A glutamate on a loop of Cgi121, a subunit of the archaeal KEOPS complex, is the landmark of the site we are looking at. Our starting nanobody surrounds it with arginines and tyrosines.

Here is the target: MTIKIIGGIAEVGDVDEFIKTMSDIARRHSVTIQALDADRTAGAEHLRFAAEKAMRSIREGRNIAEDLGLEILLYASGKRQIERALQMGISPGRNRIAIAIVGNDAERAGKDVMEFVQEAPVLDYNERKKDLIVKTFGITDAEIEAVGEGKIPELVLERVALLDIMK

And here is the starting nanobody: QVQLVESGGGVVQPGRSLRLSCAASGFTSIPSIVGWYRQAPGKQRELVARIYETIATINYADSVKGRFTISRDNSKNTMYLQMNSLKPEDTAVYYCAARDGLVGAPAPYHWGQGTQVTVSS

Predicted complex (target, then binder):
């Protein structure tokens, strides 16, 4: 089972049309594709960990969302409710986008996705993302003081892991 | 357009077996989630068995685990539900279902028209 993470820029005029395009690629390759707002990602590891957790949740029959893509979004956002997790989704216009692809044919599906996403280094945590990530994941000043600003990505991973406990 | 047609329902005695079939047409590719649901009179539609194609995972409702087996023949674009050791409480209309779930929101299920299974003495 392969997990491929793509980061880049996508011009999304109509969100529904973008979703349809990604759905067609996913169907052709028998993969799951989930798009996320890269400004809320703390690196490729953040999304890979979320995808691994989502797959395990489904295998154990304890998933919140019936759909694997939405289950990935729940873990990646650290939210128990789909409506709240959707804030980590994409918007109309120019997106700094993260794409998680899960399935045996993920590499070939990724090549098709790249026809619609201009690859760029948007996934990693950096200081420009700090305020949005801190707000998105509810990270406190006390936590940052205790571990240091360089460990904010680890706090995000902790939020992802905690979703299992809170279920 | 996507169409799902169930067959194989009928009236059987408790302890007997039935095999349901679901023929799919109009798909350009395999849906990511396919499965069987059932609805007894006056009750909500409930999951019986579901295949997550992309991660090769099968989920069964607890009430049918060990008695029912879902399978798929991709060469015939057909899904099956083998129902063994049938009980009166398995009496329901059984529906074949498929959906693609992707990006941002759940896609609606495509549903068949259903096939009646009645288990009675």
């Amino acid at each position: 089972m392969t997990i491929k993470i793509i980061g880049g820029i996508a011009e999304v005029g109509d969100v529904d049309e973008f979703i349809k395009t990604m759905s067609d690629i996913a169907r052709r390759h028998s993969v799951t594709i989930q798009a996320l707002d890269a400004d809320r990602t703390a690196g490729a590891e953040h999304l890979r960990f979320a995808a691994e957790k989502a797959m395990r949740s489904i295998r154990e029959g304890r998933n919140i969302a019936e759909d694997l893509g939405l289950e990935i979004l729940l873990y990646a956002s650290g939210k128990r409710q789909i409506e709240r997790a959707l804030q980590m989704g994409i918007s109309p216009g120019r997106n700094r986008i993260a794409i998680a692809i899960v399935g045996n044919d993920a590499e070939r599906a990724g090549k098709d996705v790249m026809e619609f996403v201009q690859e760029a280094p948007v996934l990693d945590y950096n200081e420009r993302k700090k305020d949005l990530i801190v707000k998105t994941f509810g990270i406190t000043d006390a936590e940052i003081e205790a571990v240091g600003e360089g460990k904010i990505p680890e706090l995000v991973l902790e939020r992802v892991a905690l979703l299992d406990i809170m279920k | 357009q996507v169409q799902l047609v169930e067959s194989g329902g009928g009236v059987v005695q408790p302890g007997r077996s039935l095999r349901l079939s679901c023929a799919a047409s109009g798909f350009t590719s395999i849906p990511s989630i396919v499965g069987w649901y059932r609805q007894a009179p006056g009750k909500q539609r409930e999951l019986v068995a579901r295949i997550y194609e992309t991660i090769a995972t099968i989920n069964y409702a607890d009430s049918v685990k060990g008695r029912f087996t879902i399978s798929r023949d991709n060469s015939k674009n057909t899904m099956y539900l083998q129902m063994n050791s049938l009980k009166p409480e398995d009496t329901a209309v059984y529906y074949c279902a498929a959906r693609d779930g992707l990006v941002g929101a759940p896609a609606p299920y495509h549903w068949g028209q259903g096939t009646q299974v009645t288990v009675s003495s």

The structures and binding changes I describe come from computation, and none has been observed in an experiment. Numbering runs sequentially along each chain, with no antibody scheme. At each step we compare a variant with the working design, the best so far.

## Step 1: Positions 50 and 52

With Arg50→Tyr and Tyr52→Val in place in CDR2, predicted binding falls. Arg50 normally forms a salt bridge with our landmark, target Glu66, while Tyr52 hydrogen-bonds to its backbone and rests against target Ile58. The variant has no reliable pose, but the missing charge and the missing ring at 52 are both plausible costs.

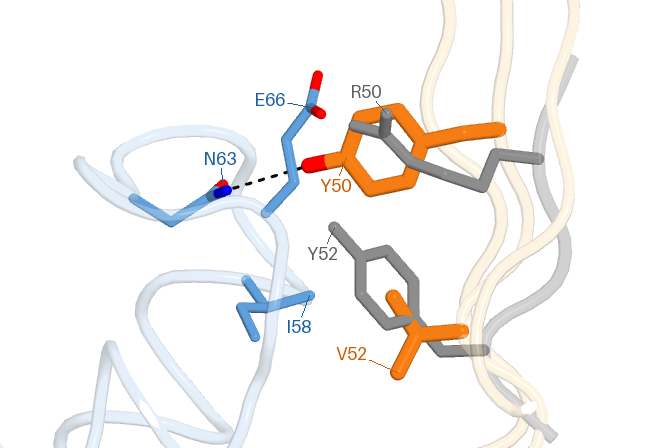
Arg50→Tyr and Tyr52→Val, old side chains in gray and new in orange, with target Ile58, Asn63 and Glu66 in blue. Only one of the repeated predictions is pictured each time, with dashes for its possible hydrogen bonds; the text counts only contacts that most of the models share.

## Step 2: Positions 100 and 105

Introduced into CDR3, Asp100→Tyr and Ala105→Val produce a computed loss in binding. Tyrosine cannot replace Asp100's salt bridge to target Arg27, and Ala105 only grazes target Leu70. With no dependable structure, we cannot divide the blame.

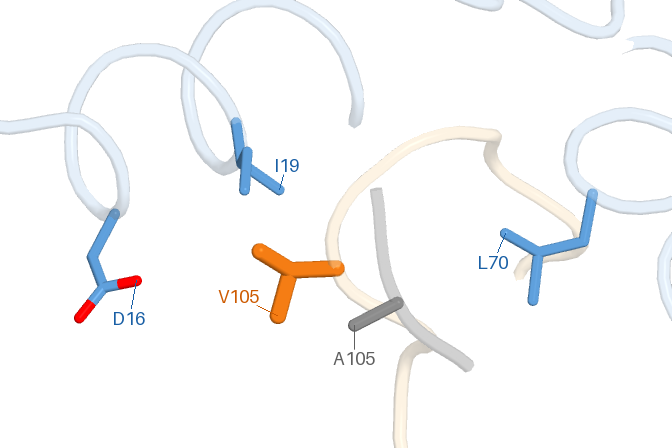
Ala105→Val, laid onto the earlier design's pose, near target Asp16, Ile19 and Leu70.

## Step 3: Position 55

The Ile55→Leu variant is predicted to lose affinity. In CDR2, Ile55 nestles among target Met1, Met55 and Ile58. Leucine is similarly greasy but branches differently, so shape may matter here, although its placement is uncertain.

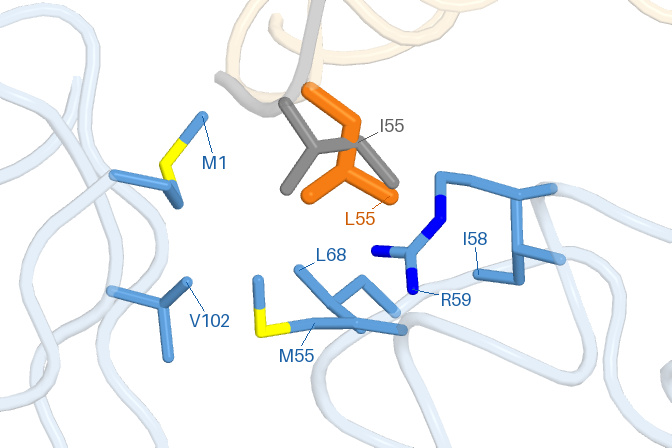
Ile55→Leu among target Met1, Met55 and Ile58.

## Step 4: Position 109

With Tyr109→Asn, modelled binding drops. This CDR3 tyrosine hydrogen-bonds to target Glu66. No clear pose emerges, but asparagine is probably too short to do the same.

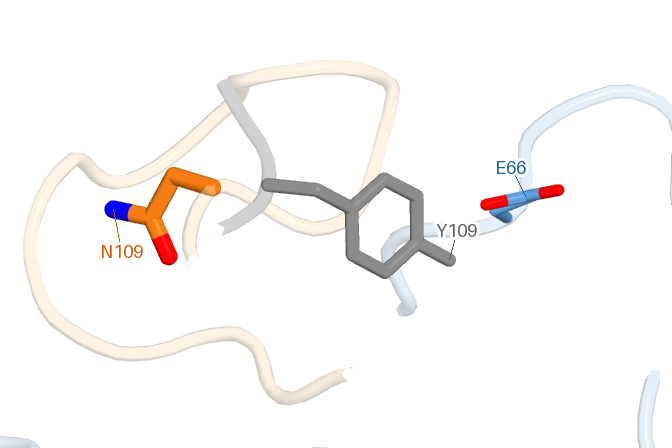
Tyr109→Asn beside target Glu66.

## Step 5: Position 59

Putting Asn59→Tyr into CDR2 costs predicted binding. Asn59 hydrogen-bonds to the backbone of target Ile58, which a bulky ring may be unable to do. The variant's own contacts remain unresolved.

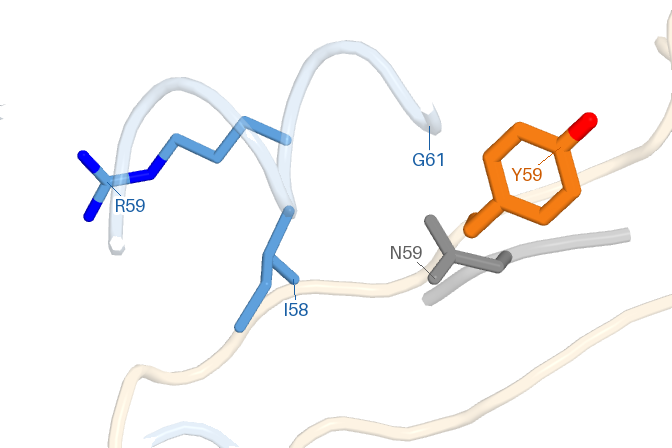
Asn59→Tyr near target Ile58, Arg59 and Gly61.

## Step 6: Positions 52 and 102

The variant with Tyr52→Arg and Leu102→Val is expected to lose affinity. It trades the ring against target Ile58 for a flexible, charged chain, and shortens a CDR3 residue that brushes target Ile19, Ser23 and Asp67. Either could matter, and the pose is too uncertain to tell.

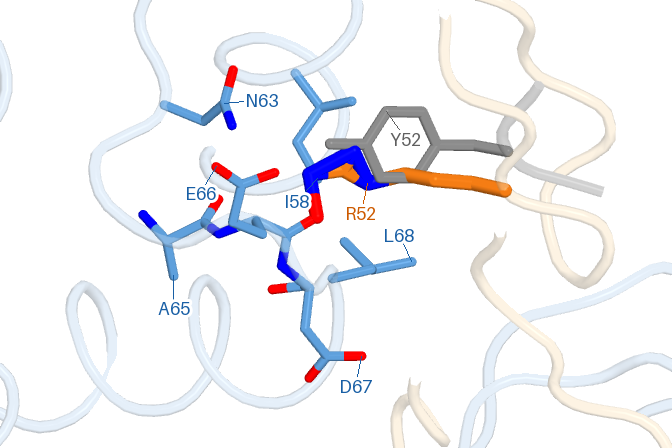
Tyr52→Arg near target Ile58, Asn63 and Glu66.

## Step 7: Positions 29 and 54

With Ser29→Tyr in CDR1 and Thr54→Asn in CDR2, predicted binding stays about level. Tyr29 lies against target Arg27 and Arg28 but lacks serine's hydrogen bond to the Arg27 backbone. Asn54 keeps the bond to target Thr32 while giving up packing against Ser30 and Val31.

Other contacts appear, including a hydrogen bond from framework Tyr37 to target Glu66. Gains and losses may cancel, and the start remains our working design.

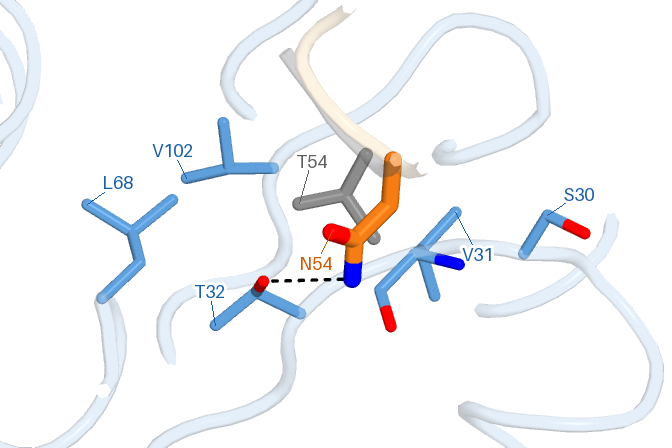
Thr54→Asn beside target Ser30, Val31 and Thr32.

## Step 8: Positions 54 and 55

Together, Thr54→Trp and Ile55→Thr produce a loss in modelled binding. Tryptophan may crowd the target around Val31 and Thr32, while threonine offers the target's methionines less hydrophobic surface. Without a trustworthy pose, both ideas are conjecture.

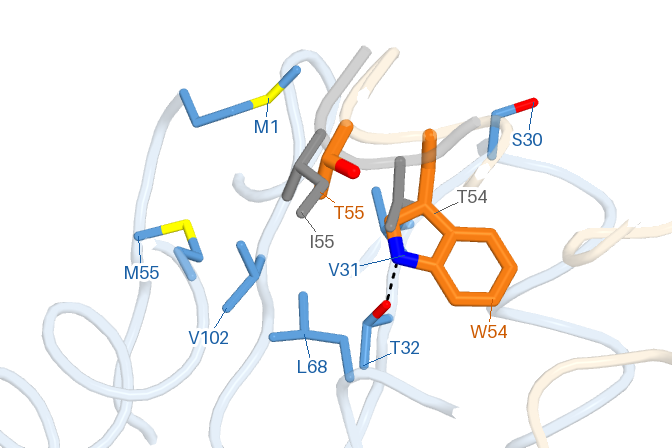
Thr54→Trp and Ile55→Thr near target Met1, Val31, Thr32 and Met55.

## Step 9: Position 100

The Asp100→Ser variant is predicted to lose affinity. It cannot be placed reliably, but serine, though polar, has no charge to pair with target Arg27.

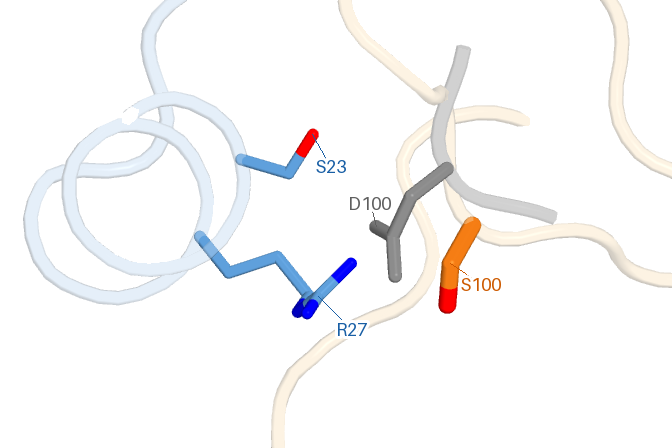
Asp100→Ser near target Ser23 and Arg27.

## Step 10: Position 100 again

With Asp100→Ala, computed binding falls, again without a settled pose. Serine and alanine both remove the carboxylate without adding bulk, which suggests that the charge facing target Arg27 matters.

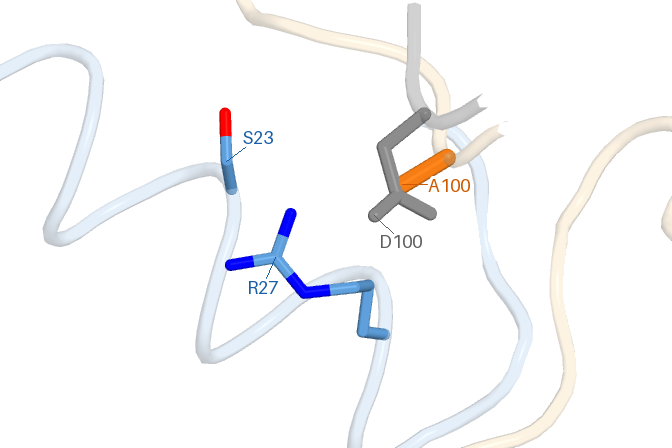
Asp100→Ala near target Ser23 and Arg27.

## Step 11: Positions 29 and 55

Introducing Ser29→Asp and Ile55→Val weakens predicted binding. An acid near target Arg27 sounds attractive, but it may disturb serine's backbone hydrogen bond, and valine may underfill the patch around target Met55. We have no firm structure to decide between them.

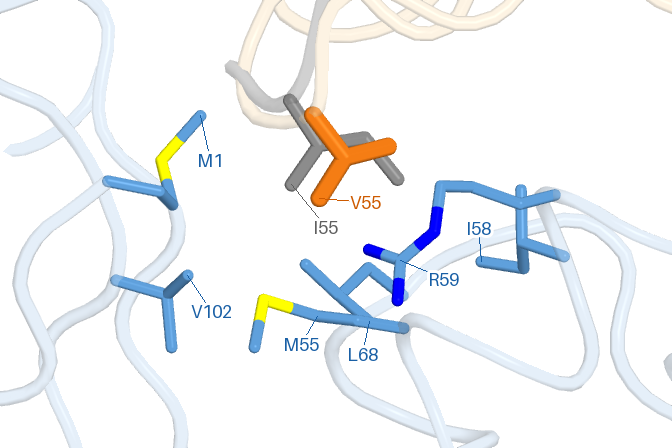
Ile55→Val among target Met1, Met55 and Ile58.

## Step 12: Position 101

The Gly101→Val variant is predicted to gain a great deal of affinity. Glycine hardly reaches target Asp67, whereas valine presses against Ser23 and Arg27 on a target helix, with a backbone hydrogen bond to Arg27. Elsewhere, binder Arg99 adds a salt bridge to target Asp67, and binder Tyr52 bonds to target Asn63.

Valine probably both supplies packing surface and steadies CDR3. This becomes the working design.

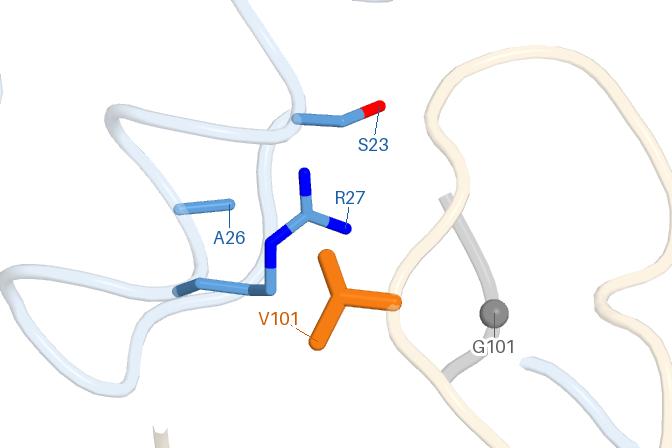
Gly101→Val, with the old binder laid onto the new pose, near target Ser23, Ala26 and Arg27.

## Step 13: Position 59 again

With Asn59→Tyr in this new background, modelled binding falls sharply. The ring leans on target Gly61, but the hydrogen bond to the target's Ile58 backbone disappears, as does binder Tyr52's bond to the Glu66 backbone. The new packing seems a poor exchange, so we keep asparagine.

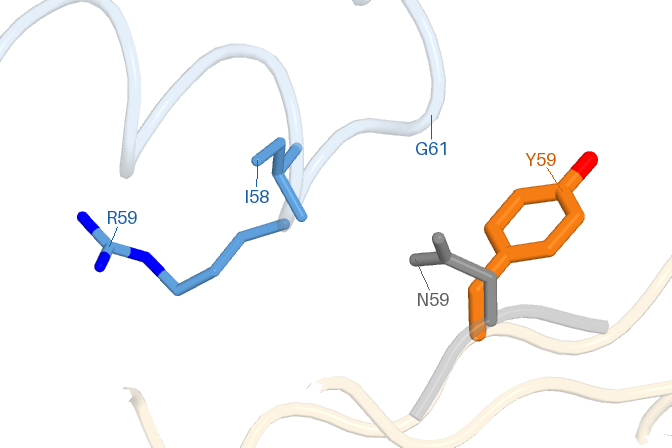
Asn59→Tyr beside target Ile58, Arg59 and Gly61.

## Step 14: Position 99

Introduced into the working design, Arg99→Lys produces a predicted gain in binding. In CDR3, arginine forms salt bridges with target Glu66 and Asp67. Lysine lies against both but bridges only to Asp67, while binder Val101 now reaches target Ala26. The contacts don't fully explain the gain, though the slimmer side chain may let the loop settle. We carry lysine forward.

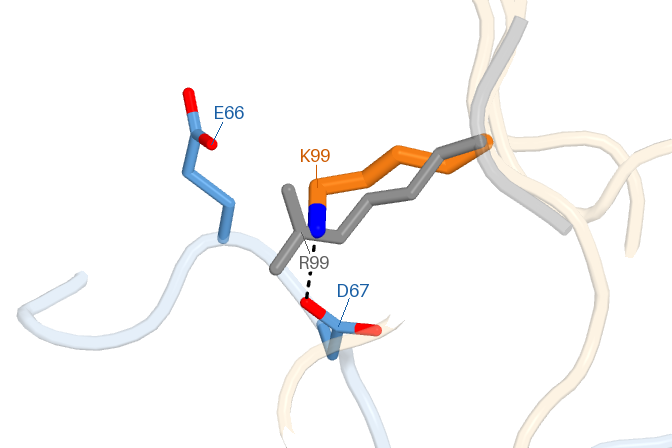
Arg99→Lys beside target Glu66 and Asp67.

## Step 15: Positions 57 and 101

The variant with Thr57→Val and Val101→Pro is expected to keep roughly the same affinity. In CDR2, Val57 retains threonine's contact with target Arg59 and adds Ile58. Pro101 reproduces valine's contacts with target Ala26 and Arg27, perhaps explaining why so little changes. We keep neither mutation.

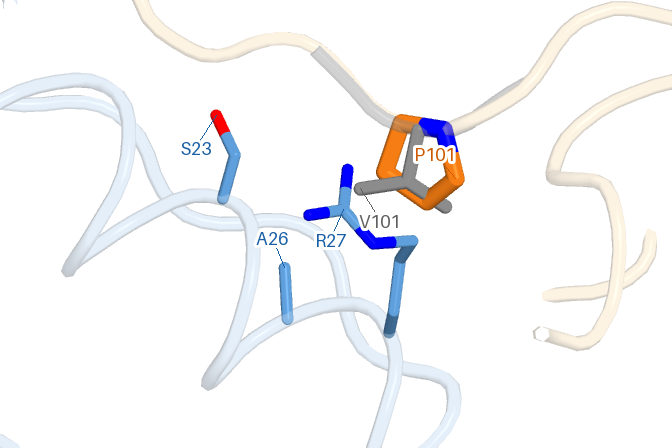
Val101→Pro near target Ser23, Ala26 and Arg27.

## Step 16: Positions 29 and 54 again

With Ser29→Phe and Thr54→Ile in place, predicted binding rises. Phe29 sits against target Arg27, as serine does. Ile54 surrenders the hydrogen bond to target Thr32 but extends its packing from Val31 to Ser30 and Thr32. Binder Asp100 also regains its salt bridge to Arg27.

Added nonpolar surface may be what helps, though neither mutation is tested alone. Both join the working design.

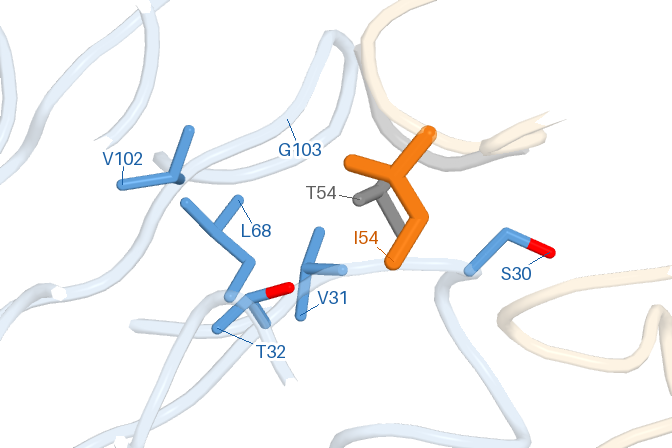
Thr54→Ile beside target Ser30, Val31 and Thr32.

## Step 17: Positions 54 and 109

Together, Ile54→Ala and Tyr109→Leu produce a large loss in computed binding. Ala54 reaches only target Val31. Leu109, lacking a hydroxyl, loses the hydrogen bond to target Glu66 and scarcely meets it. Binder Asp100's salt bridge goes too. Either mutation could be responsible, and we leave both behind.

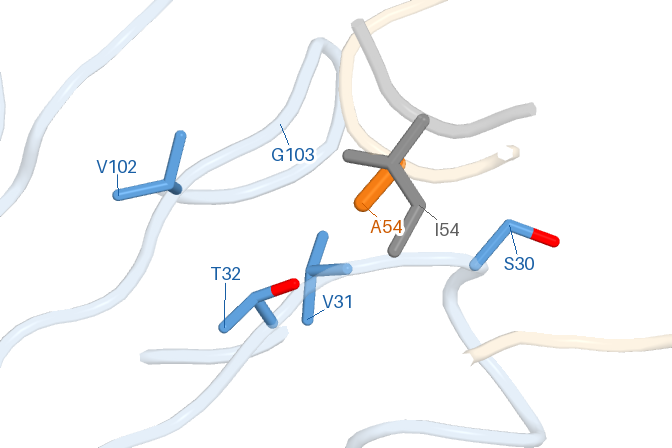
Ile54→Ala beside target Ser30, Val31 and Thr32.

## What the predictions favor

The best design carries Ser29→Phe, Thr54→Ile, Arg99→Lys and Gly101→Val. It is predicted to bind far better than the start, with a confidently modelled interface.

Here is its sequence: QVQLVESGGGVVQPGRSLRLSCAASGFTFIPSIVGWYRQAPGKQRELVARIYEIIATINYADSVKGRFTISRDNSKNTMYLQMNSLKPEDTAVYYCAAKDVLVGAPAPYHWGQGTQVTVSS

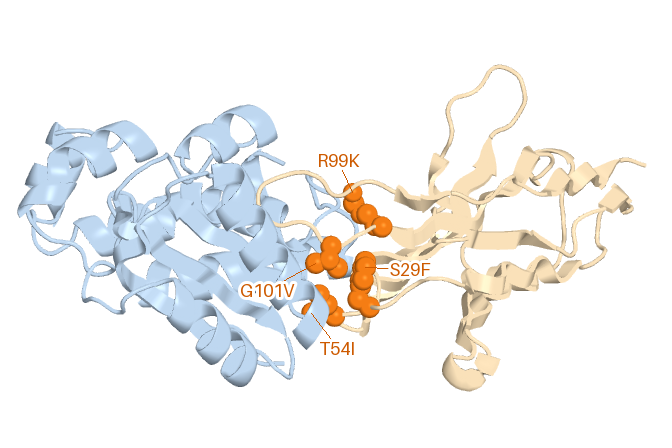
The final complex, target in pale blue and binder in pale orange, with side chains that differ from the start as orange spheres.

So what does Cgi121 want? Around its acidic Glu66 and Asp67, the predictions favor positive charges from binder Arg50 and Lys99, and hydrogen bonds from tyrosines 37, 52 and 109. At target Arg27, they favor an acid at binder position 100 and a compact nonpolar residue at 101, with valine the best supported.

In CDR2, they favor isoleucine at 55 against the target's methionines, and asparagine at 59 to bond with the target backbone. Isoleucine at 54 is favored in company with phenylalanine at 29 in CDR1.

They argue against leaving glycine at 101, neutralizing 100, putting tyrosine at 59 or shortening 109. And treat position 55 carefully, because even leucine is predicted to weaken binding there.